# Substitutions in a minibinder against an AsnC/Lrp ligand binding domain protein

The target is transcription regulator AsnC/Lrp ligand binding domain-containing protein.

Target sequence: MVLQRRRRTLIKVYVLVVAEPGSDKKVAQALREMPEVTNVHEVMGPYDVVVEFQVETMQEVPPILTERIRTVDGIESTTSLVTLPD

Starting binder sequence: SPYNIIFIFPPIEIEDEKELDSLKDFIDGLEDEVDLFKKKQGKDVKIEISIEIIRDDGKNITRIVIKASLNNAEAFEALIEFLSSLIDVLRRNQ

Predicted structure:
């Protein structure tokens, strides 16, 4: 169906967070309280927290990252994995 | 703290030589556009393209990954707009 091929589907974004030492739980809890966020995982490895959200357009990504996620105290850096639907 | 992004294009299946030639032209243009974007942003951006063509079960599959680091929110917003325009070009050529 032509309509199905032209519809935008949700863009899923994973944000890999490096937190300040000792801030993992504080950062994860603050992110879990955000209605924009669908999942938060505390992880082991080179990152401390993984945040998941979905948007309809790429242009929605910067406000969520810069005005919501990165306003959380204790975040050192973010790496956004942006995936496109088929 | 820098803003980092890893942008992964959907895998691109190539079924014939015409599609392969079109993809090669797109990749050449992509490299040129990324170079222009890097010049425009200067030290505020580091960006690299990783392109892999894999022959799998008689099909050529292309994976395009763009990795970038940006010094501020404005550069991040500019990159998002740039990537969005590139996606539109890629999808028009399919």
């Amino acid at each position: 169906m032509v309509l199905q091929r032209r519809r935008r589907t949700l863009i899923k974004v994973y944000v890999l967070v490096v937190a300040e030492p000792g801030s993992d739980k504080k950062v994860a809890q603050a992110l879990r309280e955000m209605p924009e966020v669908t999942n938060v995982h505390e992880v082991m490895g080179p990152y401390d927290v993984v945040v998941e959200f979905q948007v309809e357009t790429m242009q929605e990504v910067p406000p969520i990252l810069t005005e919501r996620i990165r306003t959380v105290d204790g975040i050192e850096s973010t790496t956004s994995l942006v995936t496109l639907p088929d | 703290s820098p803003y980092n992004i890893i942008f992964i294009f959907p895998p691109i299946e190539i079924e014939d030589e015409k599609e392969l030639d079109s993809l090669k032209d797109f990749i050449d243009g992509l490299e040129d556009e990324v170079d222009l974007f890097k010049k425009k942003q200067g030290k505020d951006v580091k960006i690299e393209i990783s392109i892999e063509i894999i022959r799998d079960d008689g099909k050529n599959i292309t994976r395009i990954v763009i990795k970038a680091s940006l010094n501020n929110a404005e550069a991040f917003e500019a990159l998002i707009e740039f990537l969005s325009s590139l996606i539109d070009v890629l999808r028009r050529n399919q």

All structures and binding effects described here are computed predictions, and none has been measured.

Step 1. The substitution p.Ile80Gln changes a residue in the binder's second helix that rests against target Met58 and Pro62. The variant ranks far lower than the starting design, which remains the baseline. The model cannot place it on the target with confidence, probably because a polar amide is poorly suited to this nonpolar patch.

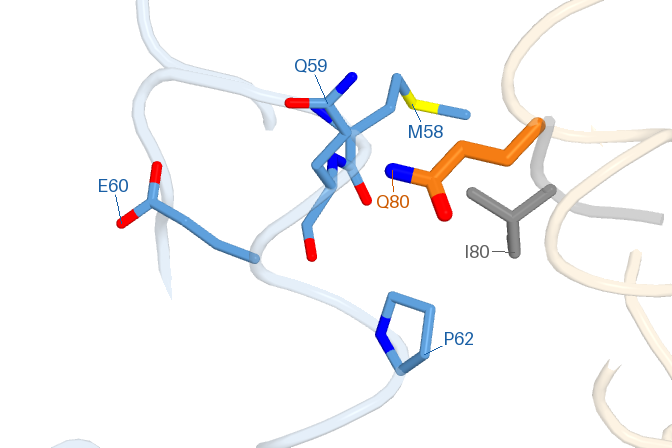
Binder p.Ile80Gln, with the old side chain in gray, the new one in orange, and target Met58, Gln59, Glu60 and Pro62 in blue. In every panel, a dashed line is a polar contact in that particular model; only those that persist from model to model count as bonds in the text.

Step 2. Two binder loop prolines change in p.Pro2Val and p.Pro10Asp. The Pro2 backbone hydrogen bonds to target Arg70, and Pro10 lies against target Leu84. Computed binding goes down, and both substitutions are dropped. No reliable binding mode emerges. A charge beside Leu84 or the loss of proline rigidity could be responsible, but the two substitutions cannot be separated.

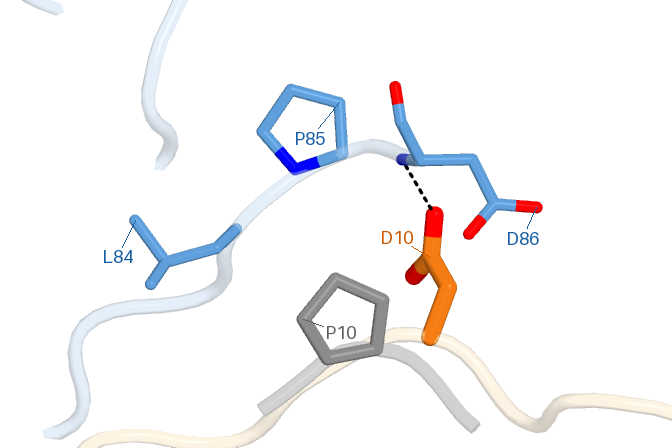
Binder p.Pro10Asp beside target Leu84, Pro85 and Asp86.

Step 3. In the binder's first strand, p.Ile6Val shortens a residue that touches target Thr79 and Leu81 and pairs its backbone with Ser80 and Val82. The variant ranks about the same, so the baseline stands. Val6 keeps the pairing and the Leu81 contact but loses Thr79, while binder Pro2 gains a backbone hydrogen bond with target Thr78. The extra methyl group of isoleucine appears to contribute little.

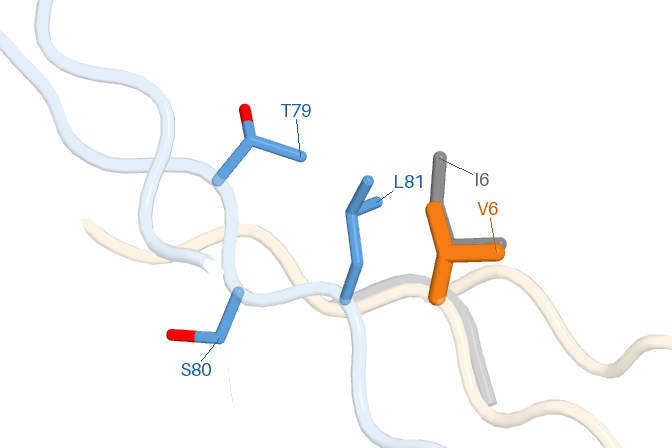
Binder p.Ile6Val with target Thr79, Ser80 and Leu81.

Step 4. The pair p.Pro10Tyr and p.Leu83Phe puts aromatic rings at binder positions that contact target Leu84 and Met58, respectively. It is expected to reduce affinity and is not kept. The modelled complex is too uncertain to assign new contacts. Either ring may be too bulky for its site, or the loop may need its proline.

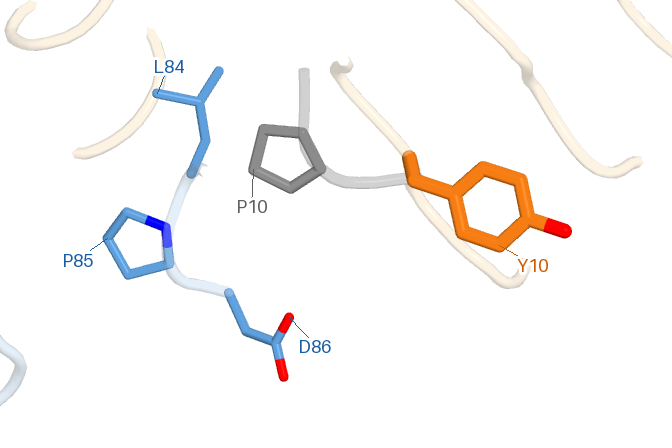
Binder p.Pro10Tyr near target Leu84, Pro85 and Asp86.

Step 5. With p.Pro11Asp, an acidic residue replaces a binder loop proline that only grazes target Asp86. Computed binding is essentially unchanged, and the baseline keeps proline. Asp11 makes no lasting contact with the target, which suggests that this position is peripheral to the interface.

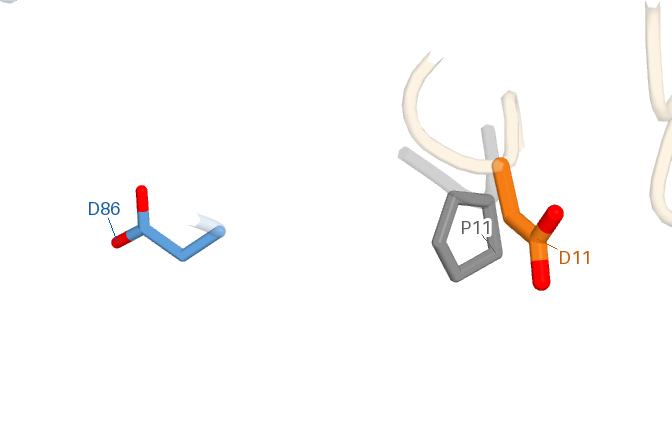
Binder p.Pro11Asp and target Asp86.

Step 6. The substitution p.Phe7Ser removes a ring from the binder's first strand that sits against target Met58, Val82 and Leu84. By the model, this variant is less likely to bind, and it is set aside. It has no dependable predicted placement. A small polar serine presumably cannot cover the hydrophobic surface that phenylalanine spans between the target's helix and strand.

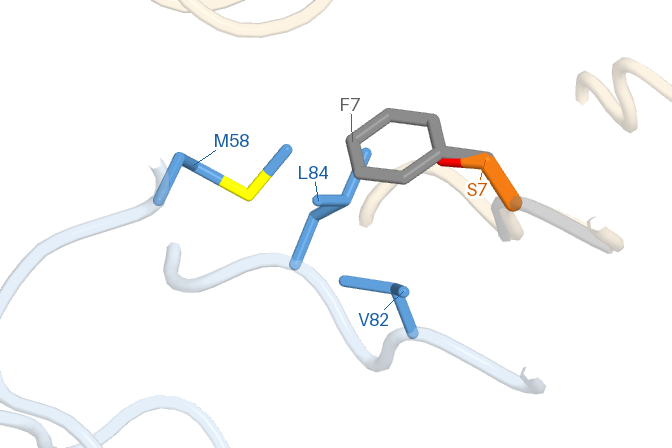
Binder p.Phe7Ser with target Met58, Val82 and Leu84.

Step 7. In the binder's second helix, p.Phe76Tyr adds a hydroxyl to a ring that contacts target Val61, Pro62 and Leu65. The variant ranks higher and becomes the baseline. Tyr76 retains those contacts and also reaches target Ser80, forming a hydrogen bond with it. Elsewhere, binder Pro2 pairs with the backbone of target Thr78, and binder Ile5 loses its packing against target Ser80 and Val82. The likely benefit is a new polar interaction that leaves the ring's hydrophobic contacts intact.

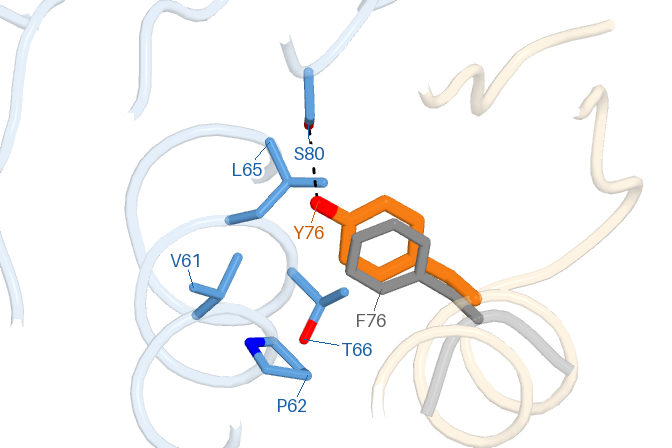
Binder p.Phe76Tyr among target Val61, Pro62, Leu65, Thr66 and Ser80.

Step 8. This step combines p.Pro2Tyr and p.Ile5Leu. The backbone of binder Pro2 now hydrogen bonds to target Arg70 and Thr78, while binder Ile5 just brushes target Ser80. The pair is predicted to diminish binding and is dropped. Binder Leu5 meets target Ser80 and Val82, and binder Pro10 reaches target Asp86, but Tyr2 keeps only the Arg70 bond. Binder Asn4 also loses its side-chain bond to the Thr78 backbone, and Tyr76 its packing against Ser80. Fraying at this end of the paired strands may outweigh the added contacts.

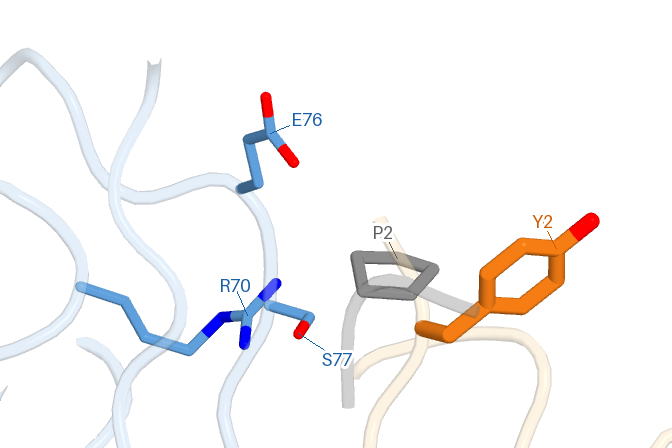
Binder p.Pro2Tyr near target Arg70, Glu76 and Ser77.

Step 9. Both p.Asn4Arg and p.Ile8Thr fall in the binder's first strand. Asn4 pairs with target Thr78 and Ser80, touches Thr79, and bonds through its side chain to the Thr78 backbone; Ile8 pairs with target Val82. Computed binding goes down sharply, and the baseline is retained. Both new residues keep their backbone pairing, but Arg4 lacks the side-chain bond. Binder Pro2 loses its bond to Thr78, and binder Tyr76 no longer packs against target Val61 or Ser80. The missing asparagine amide, the lower hydrophobicity at position 8, or both could account for the fall.

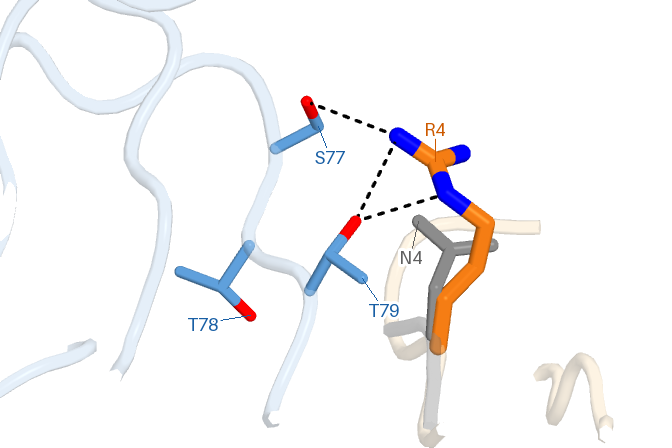
Binder p.Asn4Arg alongside target Ser77, Thr78 and Thr79.

Step 10. The substitution p.Thr62Ile alters a residue in the binder's fourth strand that has no persistent contact with the target. The variant ranks about level with the baseline and is not adopted. Ile62 does not engage the target either, which probably explains the lack of effect.

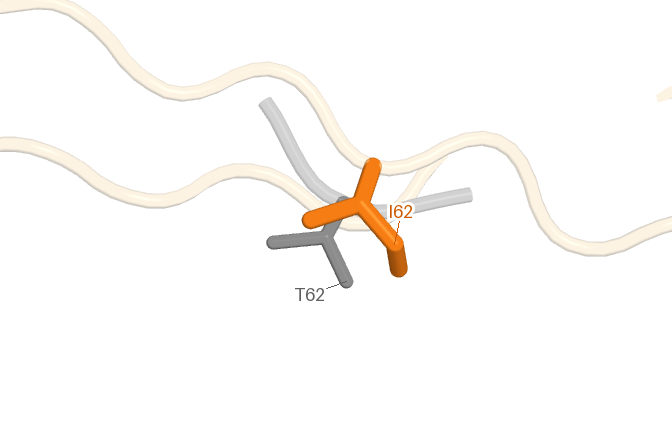
Binder p.Thr62Ile, with no target residue close enough to be drawn.

Step 11. With p.Ile80Met, a longer, unbranched side chain replaces the binder isoleucine that lies against target Met58 and Pro62. The substitution is expected to enhance affinity and joins the baseline. Met80 keeps both contacts and adds target Val61, which binder Tyr76 gives up, while binder Ile8 gains contact with target Leu81. Glutamine has a similar reach yet ranks far lower in step 1, so the site appears to reward extra length when the side chain is nonpolar.

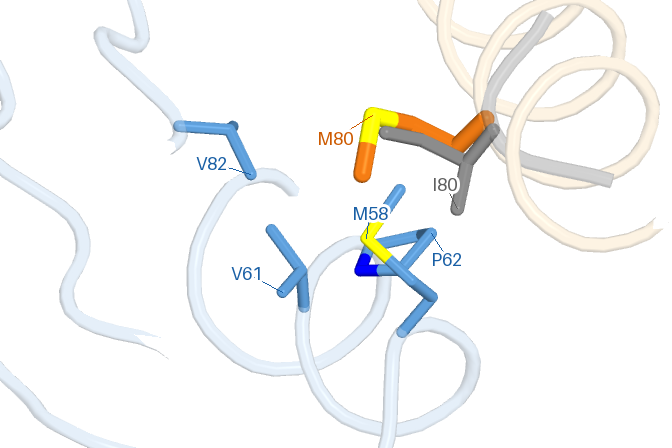
Binder p.Ile80Met with target Met58, Val61, Pro62 and Val82.

Step 12. Farther along the binder's second helix, p.Ile87Tyr replaces a residue that touches target Leu84. The variant ranks lower, so the baseline keeps Ile87. Tyr87 contacts Leu84 without gaining another partner, and binder Ile8 loses target Leu81. In these surroundings, the larger ring may disturb the fit without adding an interaction to compensate.

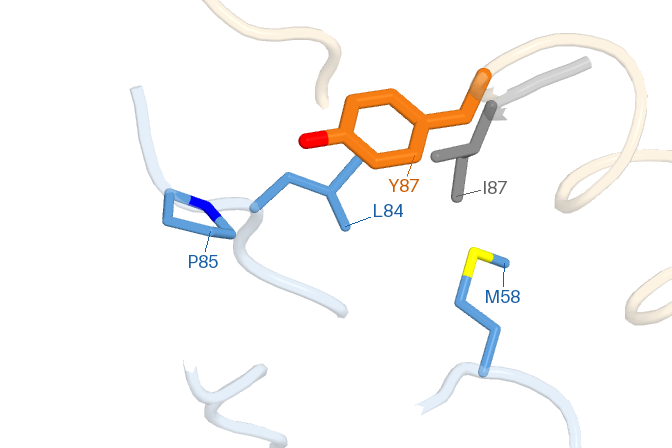
Binder p.Ile87Tyr near target Met58, Leu84 and Pro85.

Step 13. In the binder's first helix, p.Glu17Gly removes a side chain that makes no stable contact with the target. Computed binding stays about where it is, and the substitution is not carried forward. Gly17 is likewise out of contact. Glycine generally destabilizes helices, but any such cost is not evident in this prediction.

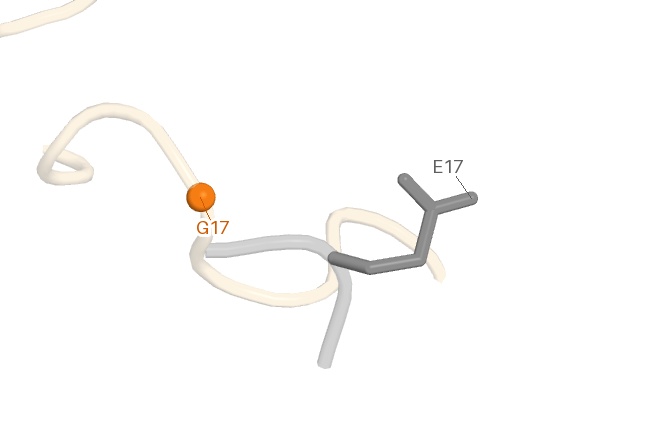
Binder p.Glu17Gly, with the old binder laid onto the new pose and no target residue near enough to be drawn.

Step 14. The substitutions p.Leu83Ile and p.Ile87Tyr lie one helical turn apart in the binder. In the baseline, Leu83 makes only marginal contact with target Met58, and Ile87 rests on target Leu84. The pair is predicted to boost binding greatly, and both enter the baseline. Ile83 packs against Met58, while Tyr87 contacts target Leu84 and Pro85 and hydrogen bonds to the Pro85 backbone. Binder Ile5 regains target Ser80 and Val82, binder Tyr3 trades target Leu65 for Thr66, and binder Pro2 loses its hydrogen bonds to the target. Only p.Leu83Ile distinguishes this variant from that of step 12, so isoleucine may let the helix sit where tyrosine can reach Pro85. Whether Ile83 would help without Tyr87 is untested.

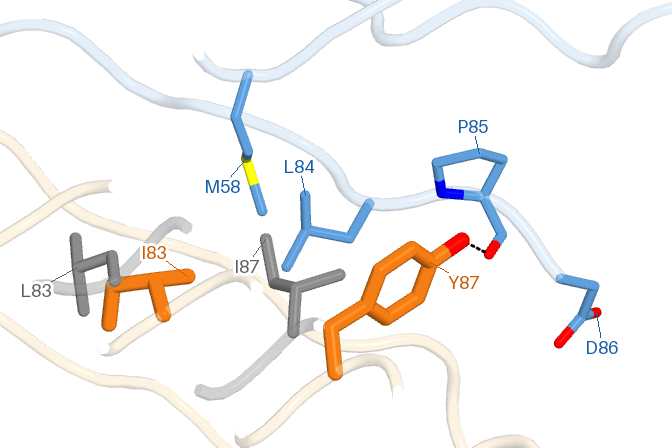
Binder p.Leu83Ile and p.Ile87Tyr with target Met58, Leu84, Pro85 and Asp86.

Step 15. Here p.Ile8Gln accompanies p.Ser84Leu. Binder Ile8 now pairs with the backbone of target Val82 and Leu84 and lies against Thr83, while binder Ser84 lightly touches target Met58 and Gln59. The variant is far less likely to bind, by the model, and is discarded. Gln8 keeps the pairing but loses Thr83, and the new binder leucine contacts Met58. Binder Ile5, Tyr76 and Met80 lose target Val82, Thr66 and Val61, respectively. Glutamine may support the strand less well, or leucine may displace the helix; neither effect is isolated.

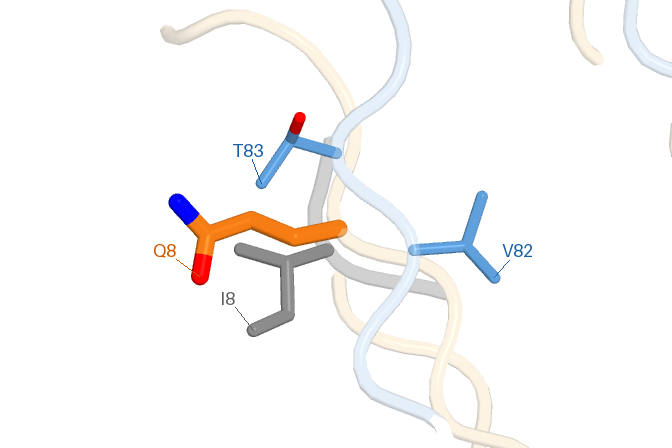
Binder p.Ile8Gln beside target Val82 and Thr83.

Step 16. The pair p.Ile5Asn and p.Ile8Met replaces two isoleucines in the binder's first strand. Ile5 contacts target Ser80 and Val82, and Ile8 touches target Thr83 while pairing with Val82 and Leu84. The variant ranks far lower, leaving the baseline in place. Met8 preserves the contacts of Ile8, whereas Asn5 only skims target Leu65 and Ser80. Binder Pro2, Ile6 and Tyr76 gain contacts with target Arg70, Thr79 and Leu65, respectively. Lost hydrophobic packing at position 5 is a plausible cause, though removing a strand-favoring, beta-branched residue at position 8 may also matter.

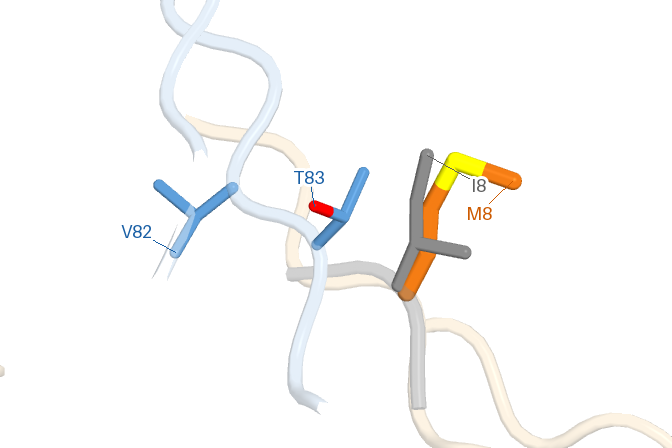
Binder p.Ile8Met beside target Val82 and Thr83.

The best design overall comes from step 14. It carries p.Phe76Tyr, p.Ile80Met, p.Leu83Ile and p.Ile87Tyr, ranks far higher than the starting design, and has a confidently predicted interface.

Final binder sequence: SPYNIIFIFPPIEIEDEKELDSLKDFIDGLEDEVDLFKKKQGKDVKIEISIEIIRDDGKNITRIVIKASLNNAEAYEALMEFISSLYDVLRRNQ

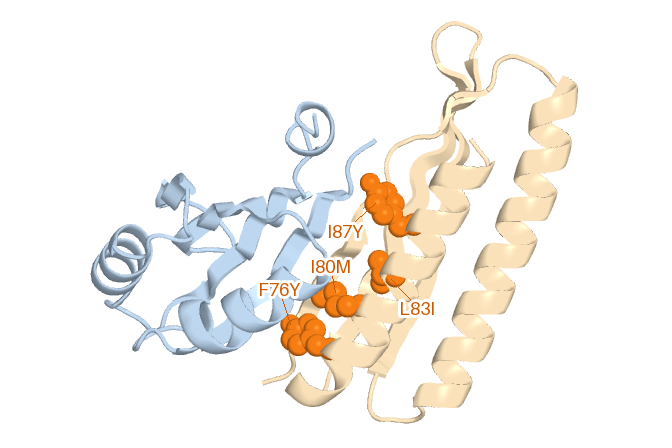
The whole final complex, with the target in pale blue, the binder in pale orange and the side chains that differ from the start as orange spheres.

The predictions favor a binder that pairs a strand with the target's strand and lays a helix over the neighboring hydrophobic surface. Binder Asn4, Ile6 and Ile8 supply backbone hydrogen bonds to target Ser80, Val82 and Leu84. Nonpolar side chains at binder positions 5 and 7 cover target Val82, and position 6 accepts either isoleucine or valine against target Leu81. At one end, binder Tyr3 meets target Thr66 and Arg70; at the other, binder Phe9 and Pro10 cover target Leu84.

On the binder helix, the predictions favor tyrosine at position 76 beside target Pro62, although its hydrogen bond to target Ser80 is not seen in the final design. Position 80 suits a long, flexible, nonpolar side chain across target Met58, Val61 and Pro62. Isoleucine at 83 against target Met58 goes together with tyrosine at 87, which reaches the backbone of target Pro85.

The model disfavors polar replacements such as glutamine at binder position 80 or serine at 7, and Tyr87 while position 83 is still leucine. Substitutions at binder positions 2, 4, 5, 8, 10 and 84, and phenylalanine at 83, also call for caution, although their lower rankings all come from pairs in which neither member is tested alone.